The target here is a DUF6497 family protein from an unclassified Roseovarius, a protein named for a domain of unknown function, and the sequence shown may be one domain of it. The binder is a minibinder of 88 residues. Structures and outcomes alike are computed, not measured: a model judges each change in binding from a predicted interface, and whether any of these designs really binds is unknown.

Target sequence: MTCRAAYLRALLAACLLSDPVSSAMAAEEAPIALPSGLEAHLQETISDQPGSGLVYRFRFVAPAFTGQEDFEAQTADLEHLCNDYALPRIPKLGPKPDRIVISLADQSSEFGRFDPDVMQIFETFSLQSGTCILELF

Starting binder: QNSALIQEIIRKFLEEFEEEFEEALEEAEEEEDDGGIEYSEKDFEDRQRSFMKEVNKLGPSKKEKIIAKNLFQKEMQKKMKEVLKKKQ

A model of the two together, with the target as the first chain:
Amino acid sequence: MTCRAAYLRALLAACLLSDPVSSAMAAEEAPIALPSGLEAHLQETISDQPGSGLVYRFRFVAPAFTGQEDFEAQTADLEHLCNDYALPRIPKLGPKPDRIVISLADQSSEFGRFDPDVMQIFETFSLQSGTCILELF
Amino acid sequence: QNSALIQEIIRKFLEEFEEEFEEALEEAEEEEDDGGIEYSEKDFEDRQRSFMKEVNKLGPSKKEKIIAKNLFQKEMQKKMKEVLKKKQ
């Protein structure tokens, strides 16, 4: 097993090769001014097909987000992200989804796991006439 | 008034959720794979849908719906933090 340990040390050089990928990821982190005055950046986009159809999830981070903002202001921020950020990017992701989920958190987090140190909100939108419509059920 | 009724619905849903969440955590701990529990946006979607169906029976305004939806999400996350803190 010693040969694999030696090759693991060589992976430090491979970390340098990941910098070009990081450059592409950095372009995805351009700041977005929200109606509330918060600044957000995209953490990741997830394509998910649960039993209810195709969903695109856009996960954003705003370090100044506290979760104590007025609920209408929070909703307006997420509506802005859906309409002005997510919708224009749908053609690059693939087919038209049944739903778009927008999340906003105070720090990056792993999708699919609850992190008690992360403050996060989210809203689900349907698409009607090229516009994001908040689902209130 | 809908505000008091909405908070009562929240209380009932939080009680049921707390029991289910504690059971799920105990099962994950016994399997040594707590990474298999998904308590994120996906877990909230179905629960929030069920909660809003009950709220809608009250005939709420759009503003009341927005408040109820967001308050439920906030209270659910608060409860999850409390349960995880007690398990540590």

The site on the target has three neighboring parts. One is a short stretch of helix around Phe71, Glu72 and Thr75. The second is a set of strands carrying Arg57, Arg99, Phe122, Glu123 and Leu134, which leads to the end of the chain at Leu136 and Phe137. The third is a loop running from Phe111 through Arg113 and Phe114 to Pro116. The site is therefore greasy in many places, with arginines set among the aromatic rings. The binder meets it with a loop around residues 36 to 40 and with two helices, here called helix 2 (from about residue 41) and helix 3 (from about residue 62). Each trial changes one or two binder residues in the incumbent, the best design so far, and is compared with it.

Trial 1 makes two substitutions, glycine 36 to threonine in the loop and lysine 69 to methionine in helix 3. For this pair, the model expects binding to rise, and the double mutant becomes the incumbent. Glycine 36 had no steady contact with the target, while threonine 36 hydrogen-bonds to the target's Arg113 and rests against it. Lysine 69 had a salt bridge with Glu123 and a hydrogen bond to the backbone of Glu135. Methionine 69 gives those up and lies against Glu123, Leu134 and Leu136. A likely reason is that a flexible, greasy side chain suits the two leucines, but the trial cannot divide the credit between the substitutions.

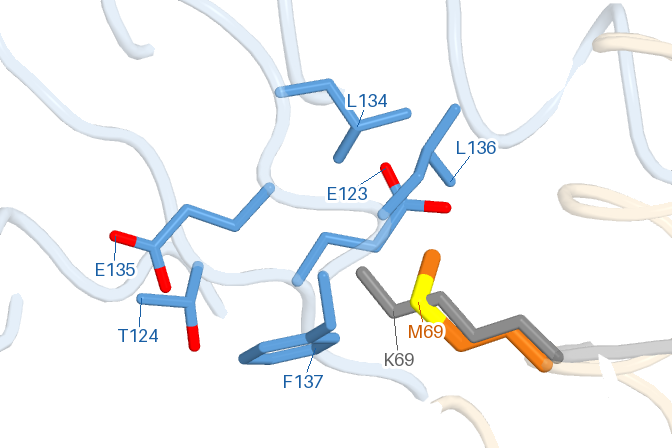
Close-up of lysine 69 to methionine, with the old side chain in gray, the new one in orange and the target's residues, among them Glu123, Leu134 and Leu136, in blue. Dashes in these pictures mark polar contacts in a single prediction; the text counts only contacts that most of the models share.

Trial 2 pairs isoleucine 66 to methionine with lysine 74 to tyrosine, both in helix 3. The thing to know about this pair is that it is predicted to leave the interaction with the target alone, so the incumbent stays. Methionine 66 keeps isoleucine's contacts with Leu134 and Leu136 and adds Thr75. Tyrosine 74 only grazes Gly67 and Phe71, where lysine 74 had lain against Phe71. Methionine and isoleucine are both greasy and similar in size, which may be why the first exchange costs little.

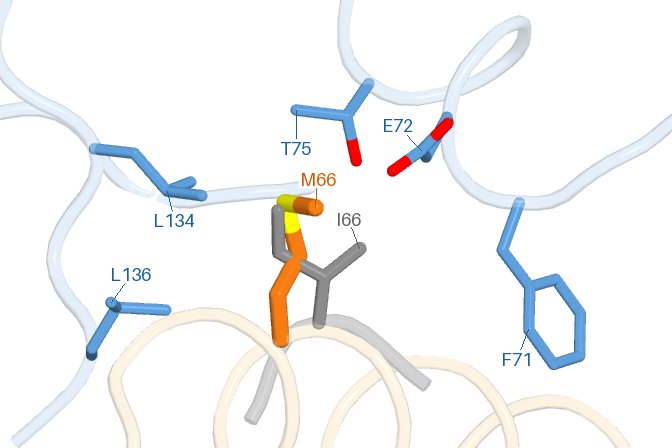
Close-up of isoleucine 66 to methionine, near the target's Thr75, Leu134 and Leu136.

Trial 3 combines glutamate 38 to lysine, in the loop, with phenylalanine 44 to tyrosine, in helix 2. With both in place, predicted binding to the target is diminished, and the incumbent stays. Glutamate 38 made only slight contact with Gly112, whereas lysine 38 brings a positive charge close to the positive Arg113. Tyrosine 44 still covers Phe122, as phenylalanine did. Repulsion between like charges is a plausible cause, though the tyrosine was never tried alone and may share the blame.

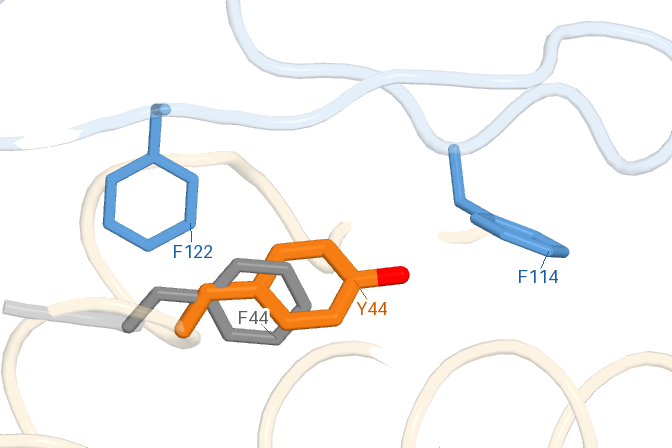
Close-up of phenylalanine 44 to tyrosine, with the target's Phe114 and Phe122.

Trial 4 joins threonine 36 to serine with lysine 42 to arginine, at the start of helix 2. Once they are introduced, the binder becomes, by prediction, neither tighter nor weaker, and the incumbent is kept. Serine 36 retains the hydrogen bond to Arg113 but loses the packing against it. Arginine 42 keeps lysine's salt bridge with the target's Asp48 and gains contact with Pro50, though it also sits near the like-charged Arg57. Both exchanges preserve the basic chemistry of the side chain, which fits the flat result.

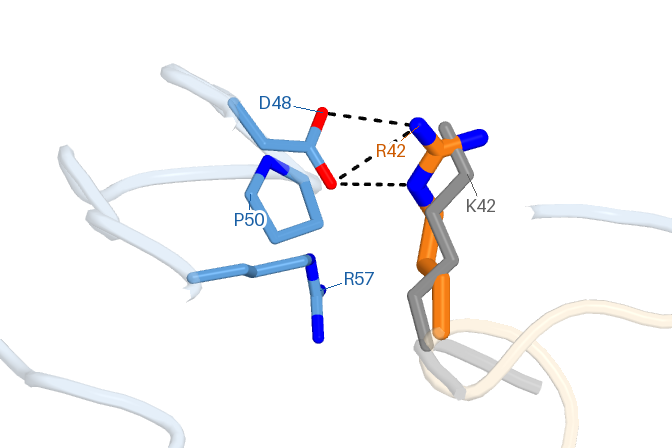
Close-up of lysine 42 to arginine, with the target's Asp48, Pro50 and Arg57.

Trial 5 is a single substitution, alanine 28 to glutamine, in a loop. For this one, the model expects binding to rise, and the glutamine joins the incumbent. Neither alanine nor glutamine has a steady contact with the target. What shifts lies elsewhere: threonine 36 now also hydrogen-bonds to Arg113 through its backbone and leans on Asp115, isoleucine 37 forms a backbone-to-backbone hydrogen bond with Phe114, and glutamate 41 loses a salt bridge with Arg59. The contacts don't show how residue 28 would cause any of this, so the gain is best left unexplained.

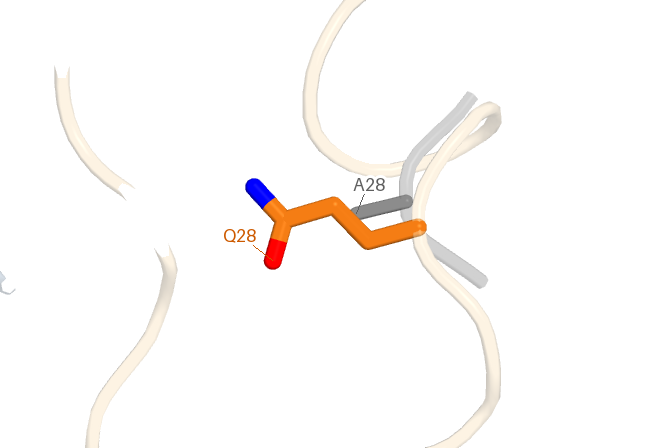
Close-up of alanine 28 to glutamine, where no target residue is near enough to be drawn.

Trial 6 trims isoleucine 67 to alanine in helix 3. The thing to know about this substitution is that it leaves the expected interaction with the target alone; the incumbent stays. Isoleucine 67 lay against Phe71, and the much smaller alanine scarcely reaches it. Other binder residues, including asparagine 70 and leucine 71, also cover that ring, which may be why the loss is tolerated.

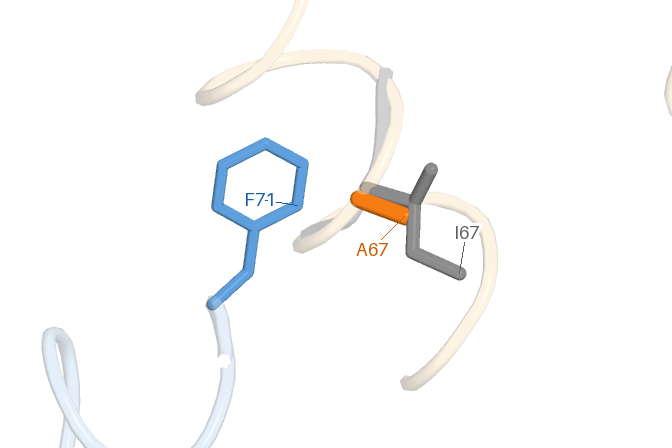
Close-up of isoleucine 67 to alanine, beside the target's Phe71.

Trial 7 introduces two arginines, glycine 35 to arginine in the loop and lysine 81 to arginine near the end of helix 3. Predicted target binding is preserved, no more and no less, so the incumbent stands. Arginine 35 forms a salt bridge with the target's Asp117, where glycine had made only faint contact with Phe114 and Pro116. Arginine 81 keeps lysine's contacts with those two residues and adds hydrogen bonds to the backbone of Pro116 and Val118. The contact list improves while the prediction does not, and nothing in it says why.

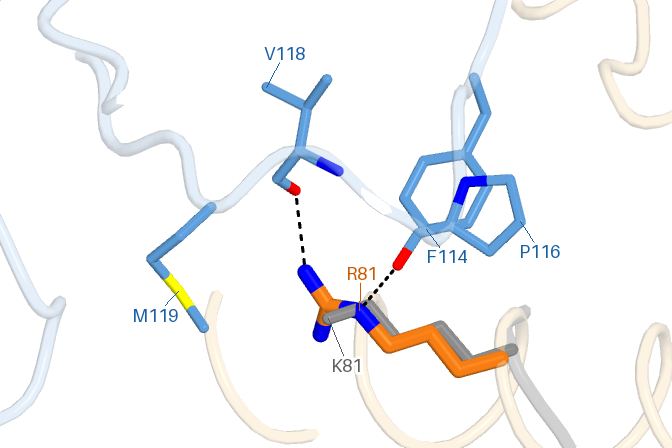
Close-up of lysine 81 to arginine, with the target's Phe114, Pro116, Val118 and Met119.

Trial 8 changes tyrosine 39 to arginine in the loop and lysine 42 to valine in helix 2. Once both are introduced, the binder becomes a weaker one by the model's estimate, and the incumbent stays. Tyrosine 39 had rested on Arg113 and Phe114; arginine 39 keeps only the backbone-to-backbone hydrogen bond with Gly112. Valine 42 barely meets Asp48 and Arg57, where lysine had packed against Pro50. Replacing an aromatic ring with a positive charge beside Arg113 is a reasonable suspect, but the two changes are not separated.

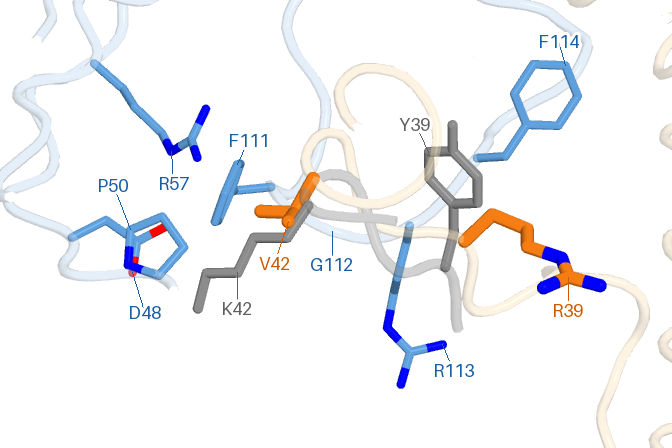
Close-up of tyrosine 39 to arginine and lysine 42 to valine, with the target's Asp48, Pro50, Gly112, Arg113 and Phe114 among the residues drawn.

Trial 9 pairs glutamate 38 to tyrosine with glutamate 41 to leucine. For this pair, the model expects binding to fall, and the incumbent remains. Tyrosine 38 packs against Arg113, which glutamate had only brushed along with Gly112. Leucine 41 holds on to Phe111 and adds Arg57. Contact has grown at both positions, yet two negative charges have gone from a region where the target shows Arg57, Arg59 and Arg113. That loss may be the cost, though the pair cannot say which glutamate matters more.

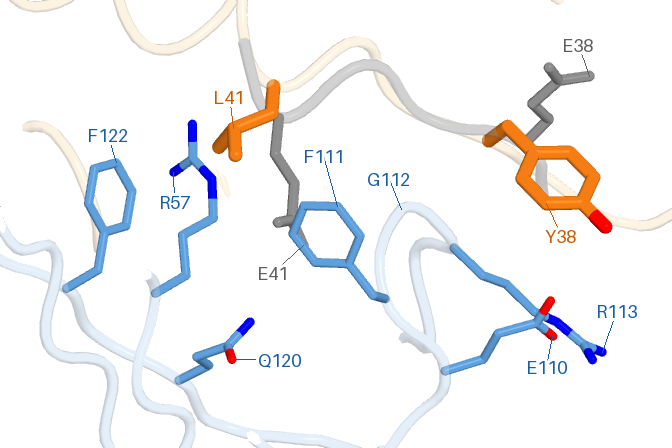
Close-up of glutamate 38 to tyrosine and glutamate 41 to leucine, with the target's Arg57, Phe111 and Arg113 among the residues drawn.

Trial 10 swaps asparagine 70 for threonine in helix 3. The thing to know about asparagine 70 to threonine is that it is predicted to leave the interaction with the target as it was, and the incumbent stays. Both side chains lie against Phe71. They are also similar in size and both polar, which fits the lack of change.

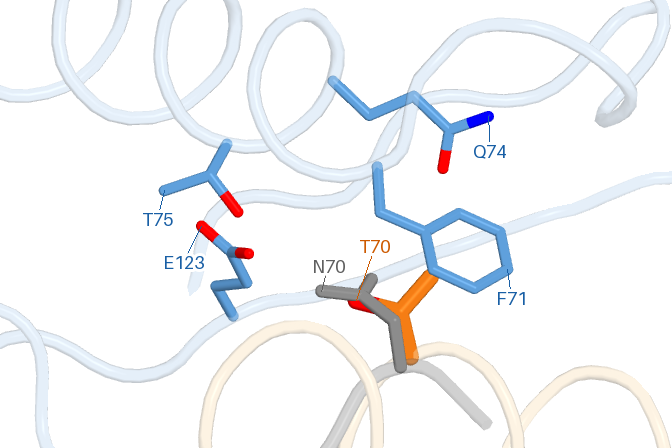
Close-up of asparagine 70 to threonine, with the target's Phe71, Gln74, Thr75 and Glu123.

Trial 11 replaces methionine 52 with valine in helix 2. Predicted target binding is diminished, and by a large margin; the incumbent stays. Both residues touch Phe137, at the end of the target's chain. Valine is shorter, so it probably covers less of that ring. Contacts also slip elsewhere, with tyrosine 39 losing Arg113 and Phe114 and methionine 69 losing Leu134, but the list does not fully account for so large a drop.

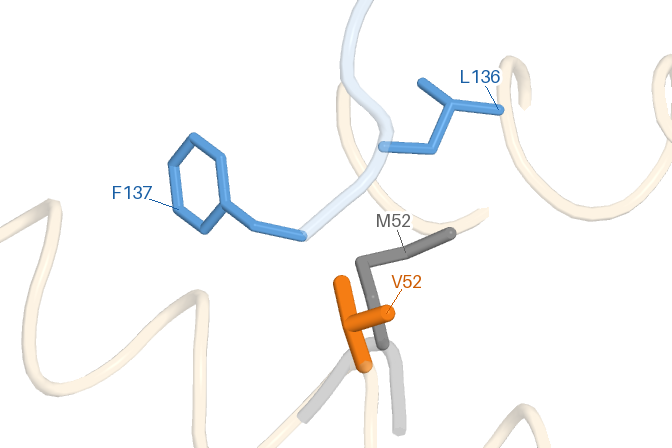
Close-up of methionine 52 to valine, with the target's Leu136 and Phe137.

Trial 12 exchanges lysine 62 for arginine at the start of helix 3. Once the arginine is introduced, the binder becomes neither tighter nor weaker in the prediction, and the incumbent is unchanged. Lysine 62 packed against Leu136, while arginine 62 turns to a salt bridge with the target's Glu79. One contact seems to be traded for another of similar worth.

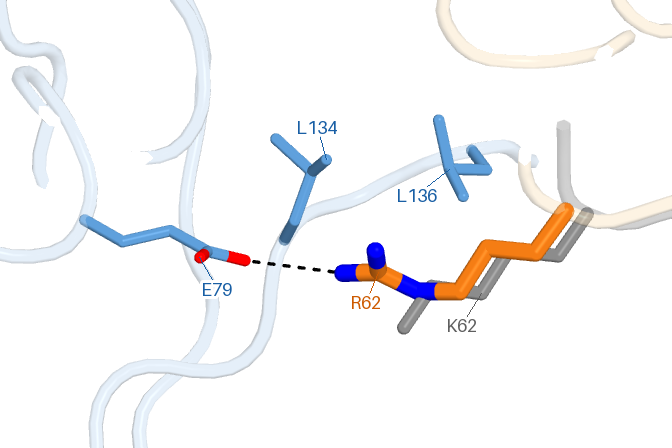
Close-up of lysine 62 to arginine, with the target's Glu79, Leu134 and Leu136.

Trial 13 turns glutamine 73 into isoleucine, in the middle of helix 3. For this substitution, the model expects binding to hold, and the incumbent stays. Glutamine 73 touched Ile121 and Phe122 and hydrogen-bonded to the backbone of Phe122. Isoleucine 73 can't make that hydrogen bond and keeps only the packing on Phe122. Its greasy surface suits the phenylalanine, which may offset what is lost.

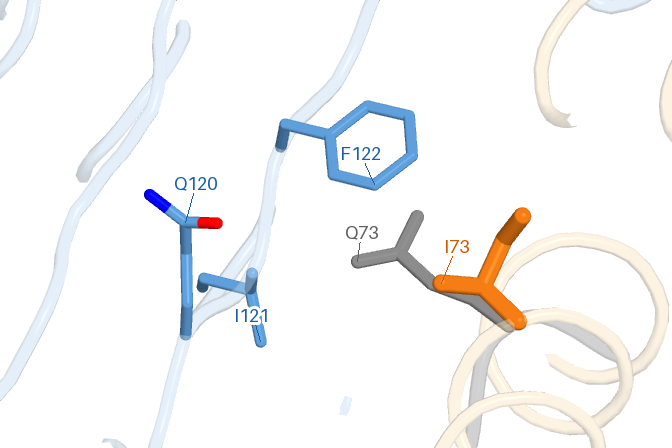
Close-up of glutamine 73 to isoleucine, with the target's Gln120, Ile121 and Phe122.

Trial 14 returns to the loop with threonine 36 to serine, this time alone. The thing to know about it is that the predicted interaction with the target is left alone, and threonine stays in the incumbent. Serine keeps every contact threonine had at this position: the hydrogen bonds to Arg113 from backbone and side chain, and the packing on Asp115. The hydroxyl group is common to both, so threonine's extra methyl appears to add little.

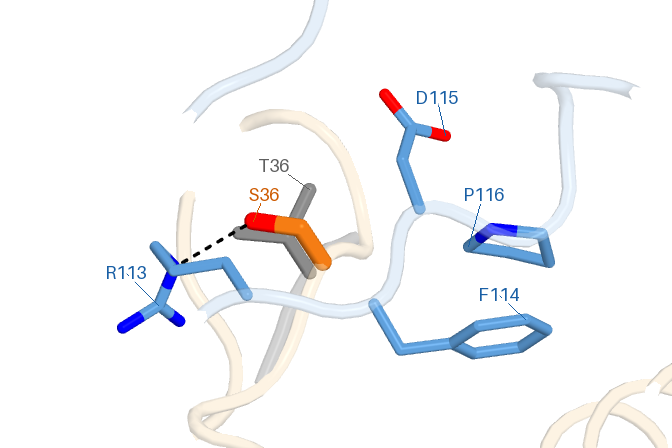
Close-up of threonine 36 to serine, with the target's Arg113, Phe114, Asp115 and Pro116.

Trial 15 changes glutamate 31 to glycine, in the loop. Target binding is preserved in the prediction, and the incumbent stays. Neither residue has a steady contact with the target, so a flat result is unsurprising.

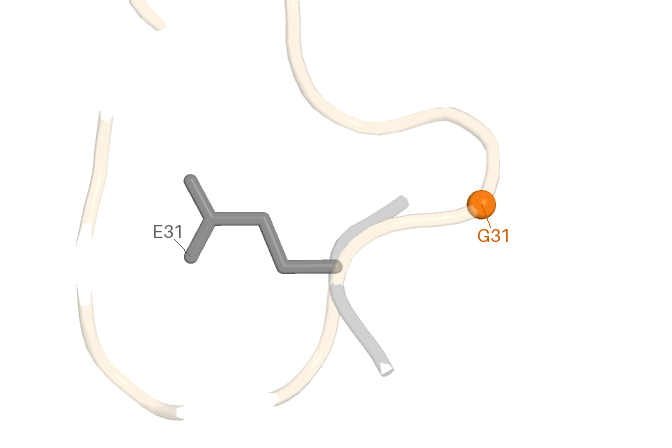
Close-up of glutamate 31 to glycine, with the old binder laid onto the new pose and no target residue near enough to be drawn.

Trial 16 shortens glutamate 41 to aspartate. Once it is introduced, the binder becomes neither a tighter nor a weaker binder by the model's reckoning, and the incumbent stays. Aspartate keeps both the negative charge and the contact with Phe111, which may be why it is accepted. Tyrosine 39 loses its packing on Arg113 and Phe114 here, evidently without a net penalty.

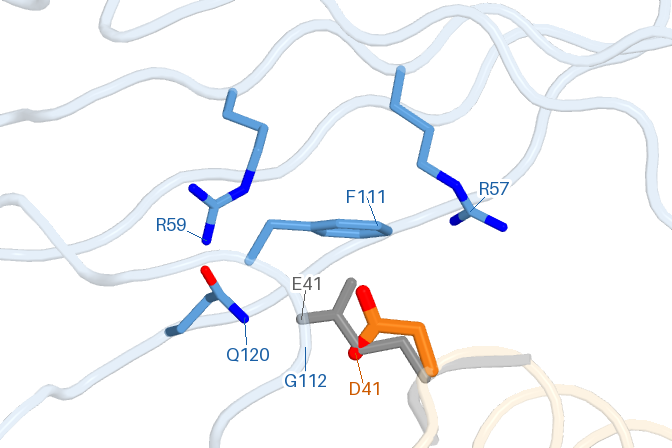
Close-up of glutamate 41 to aspartate, with the target's Arg57, Arg59, Phe111, Gly112 and Gln120.

Trial 17 puts tyrosine in place of glutamate 45, in helix 2. For glutamate 45 to tyrosine, the model expects binding to rise, and the tyrosine enters the incumbent. Glutamate 45 had a salt bridge with Arg57 and packed on Phe122. Tyrosine 45 leaves both and instead lies against Arg99, Thr124, Glu135 and Phe137, with a hydrogen bond to Glu135. A large aromatic side chain that can also hydrogen-bond seems well suited to this mixed patch, enough to outweigh the lost salt bridge.

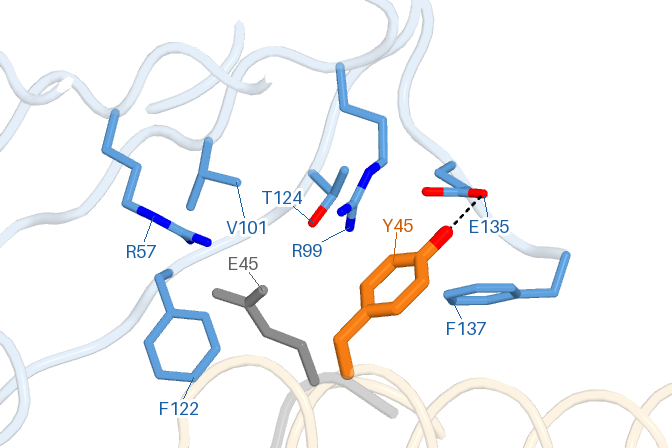
Close-up of glutamate 45 to tyrosine, with the target's Arg57, Arg99, Thr124, Glu135 and Phe137 among the residues drawn.

Trial 18 tests tyrosine 39 to glutamate. The thing to know about this substitution is that it weakens the predicted interaction with the target, so tyrosine is retained. Tyrosine 39 had a backbone-to-backbone hydrogen bond with Gly112 and packed on Gly112, Arg113 and Phe114. Glutamate 39 only skims Phe114. Nearby, glutamate 32 loses its salt bridge with Arg113, and threonine 36 loses its backbone hydrogen bond to the same residue. A small charged side chain is probably a poor stand-in for an aromatic ring here.

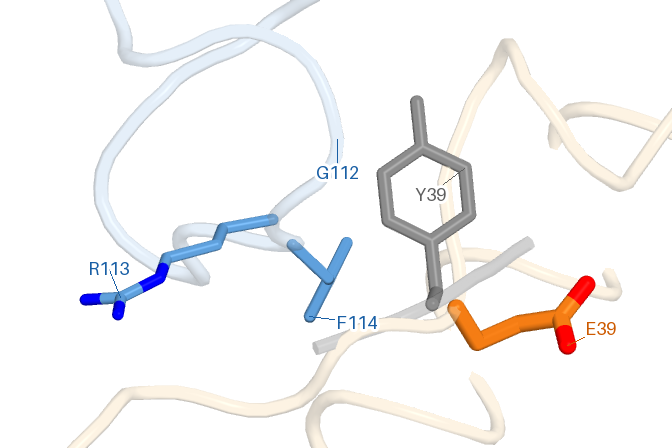
Close-up of tyrosine 39 to glutamate, with the target's Gly112, Arg113 and Phe114.

The series ends with the incumbent from trial 17 as the overall best. It differs from the start by glutamine 28, threonine 36, tyrosine 45 and methionine 69, and its predicted binding is far better than the starting design's.

Final binder: QNSALIQEIIRKFLEEFEEEFEEALEEQEEEEDDGTIEYSEKDFYDRQRSFMKEVNKLGPSKKEKIIAMNLFQKEMQKKMKEVLKKKQ

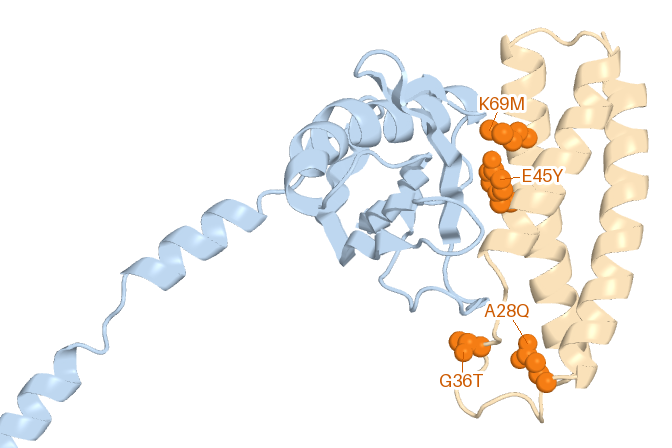
The whole final complex, with the target in pale blue, the binder in pale orange and the side chains that differ from the start as orange spheres.

What does this target want from a binder? At the end of its chain, around Leu134, Leu136 and Phe137, the predictions favor long, greasy side chains. Methionine 52 is the clearest case, since shortening it to valine is costly. Methionine 69 fits the same picture, although it arrived together with threonine 36. At position 45, the predictions favor tyrosine over glutamate, even at the price of a salt bridge.

Against the loop from Gly112 to Phe114, they favor an aromatic residue at position 39. Glutamate there is unfavorable on its own, and arginine is unfavorable in company with another change. Position 36 accepts threonine or serine, either of which can hydrogen-bond to Arg113.

Near the target's arginines, it looks prudent to keep acidic residues at 38 and 41. Aspartate serves as well as glutamate at 41, but the evidence against losing the charge comes only from paired substitutions. Adding positive charge near Arg113 is best avoided, with the same reservation.

Around Phe71 the demands are looser: position 67 tolerates alanine and position 70 tolerates threonine. Position 73 accepts either a polar or a greasy side chain beside Phe122. Glutamine 28 is favored too, but for no reason the contacts reveal, so it is a result to keep rather than a rule to generalize.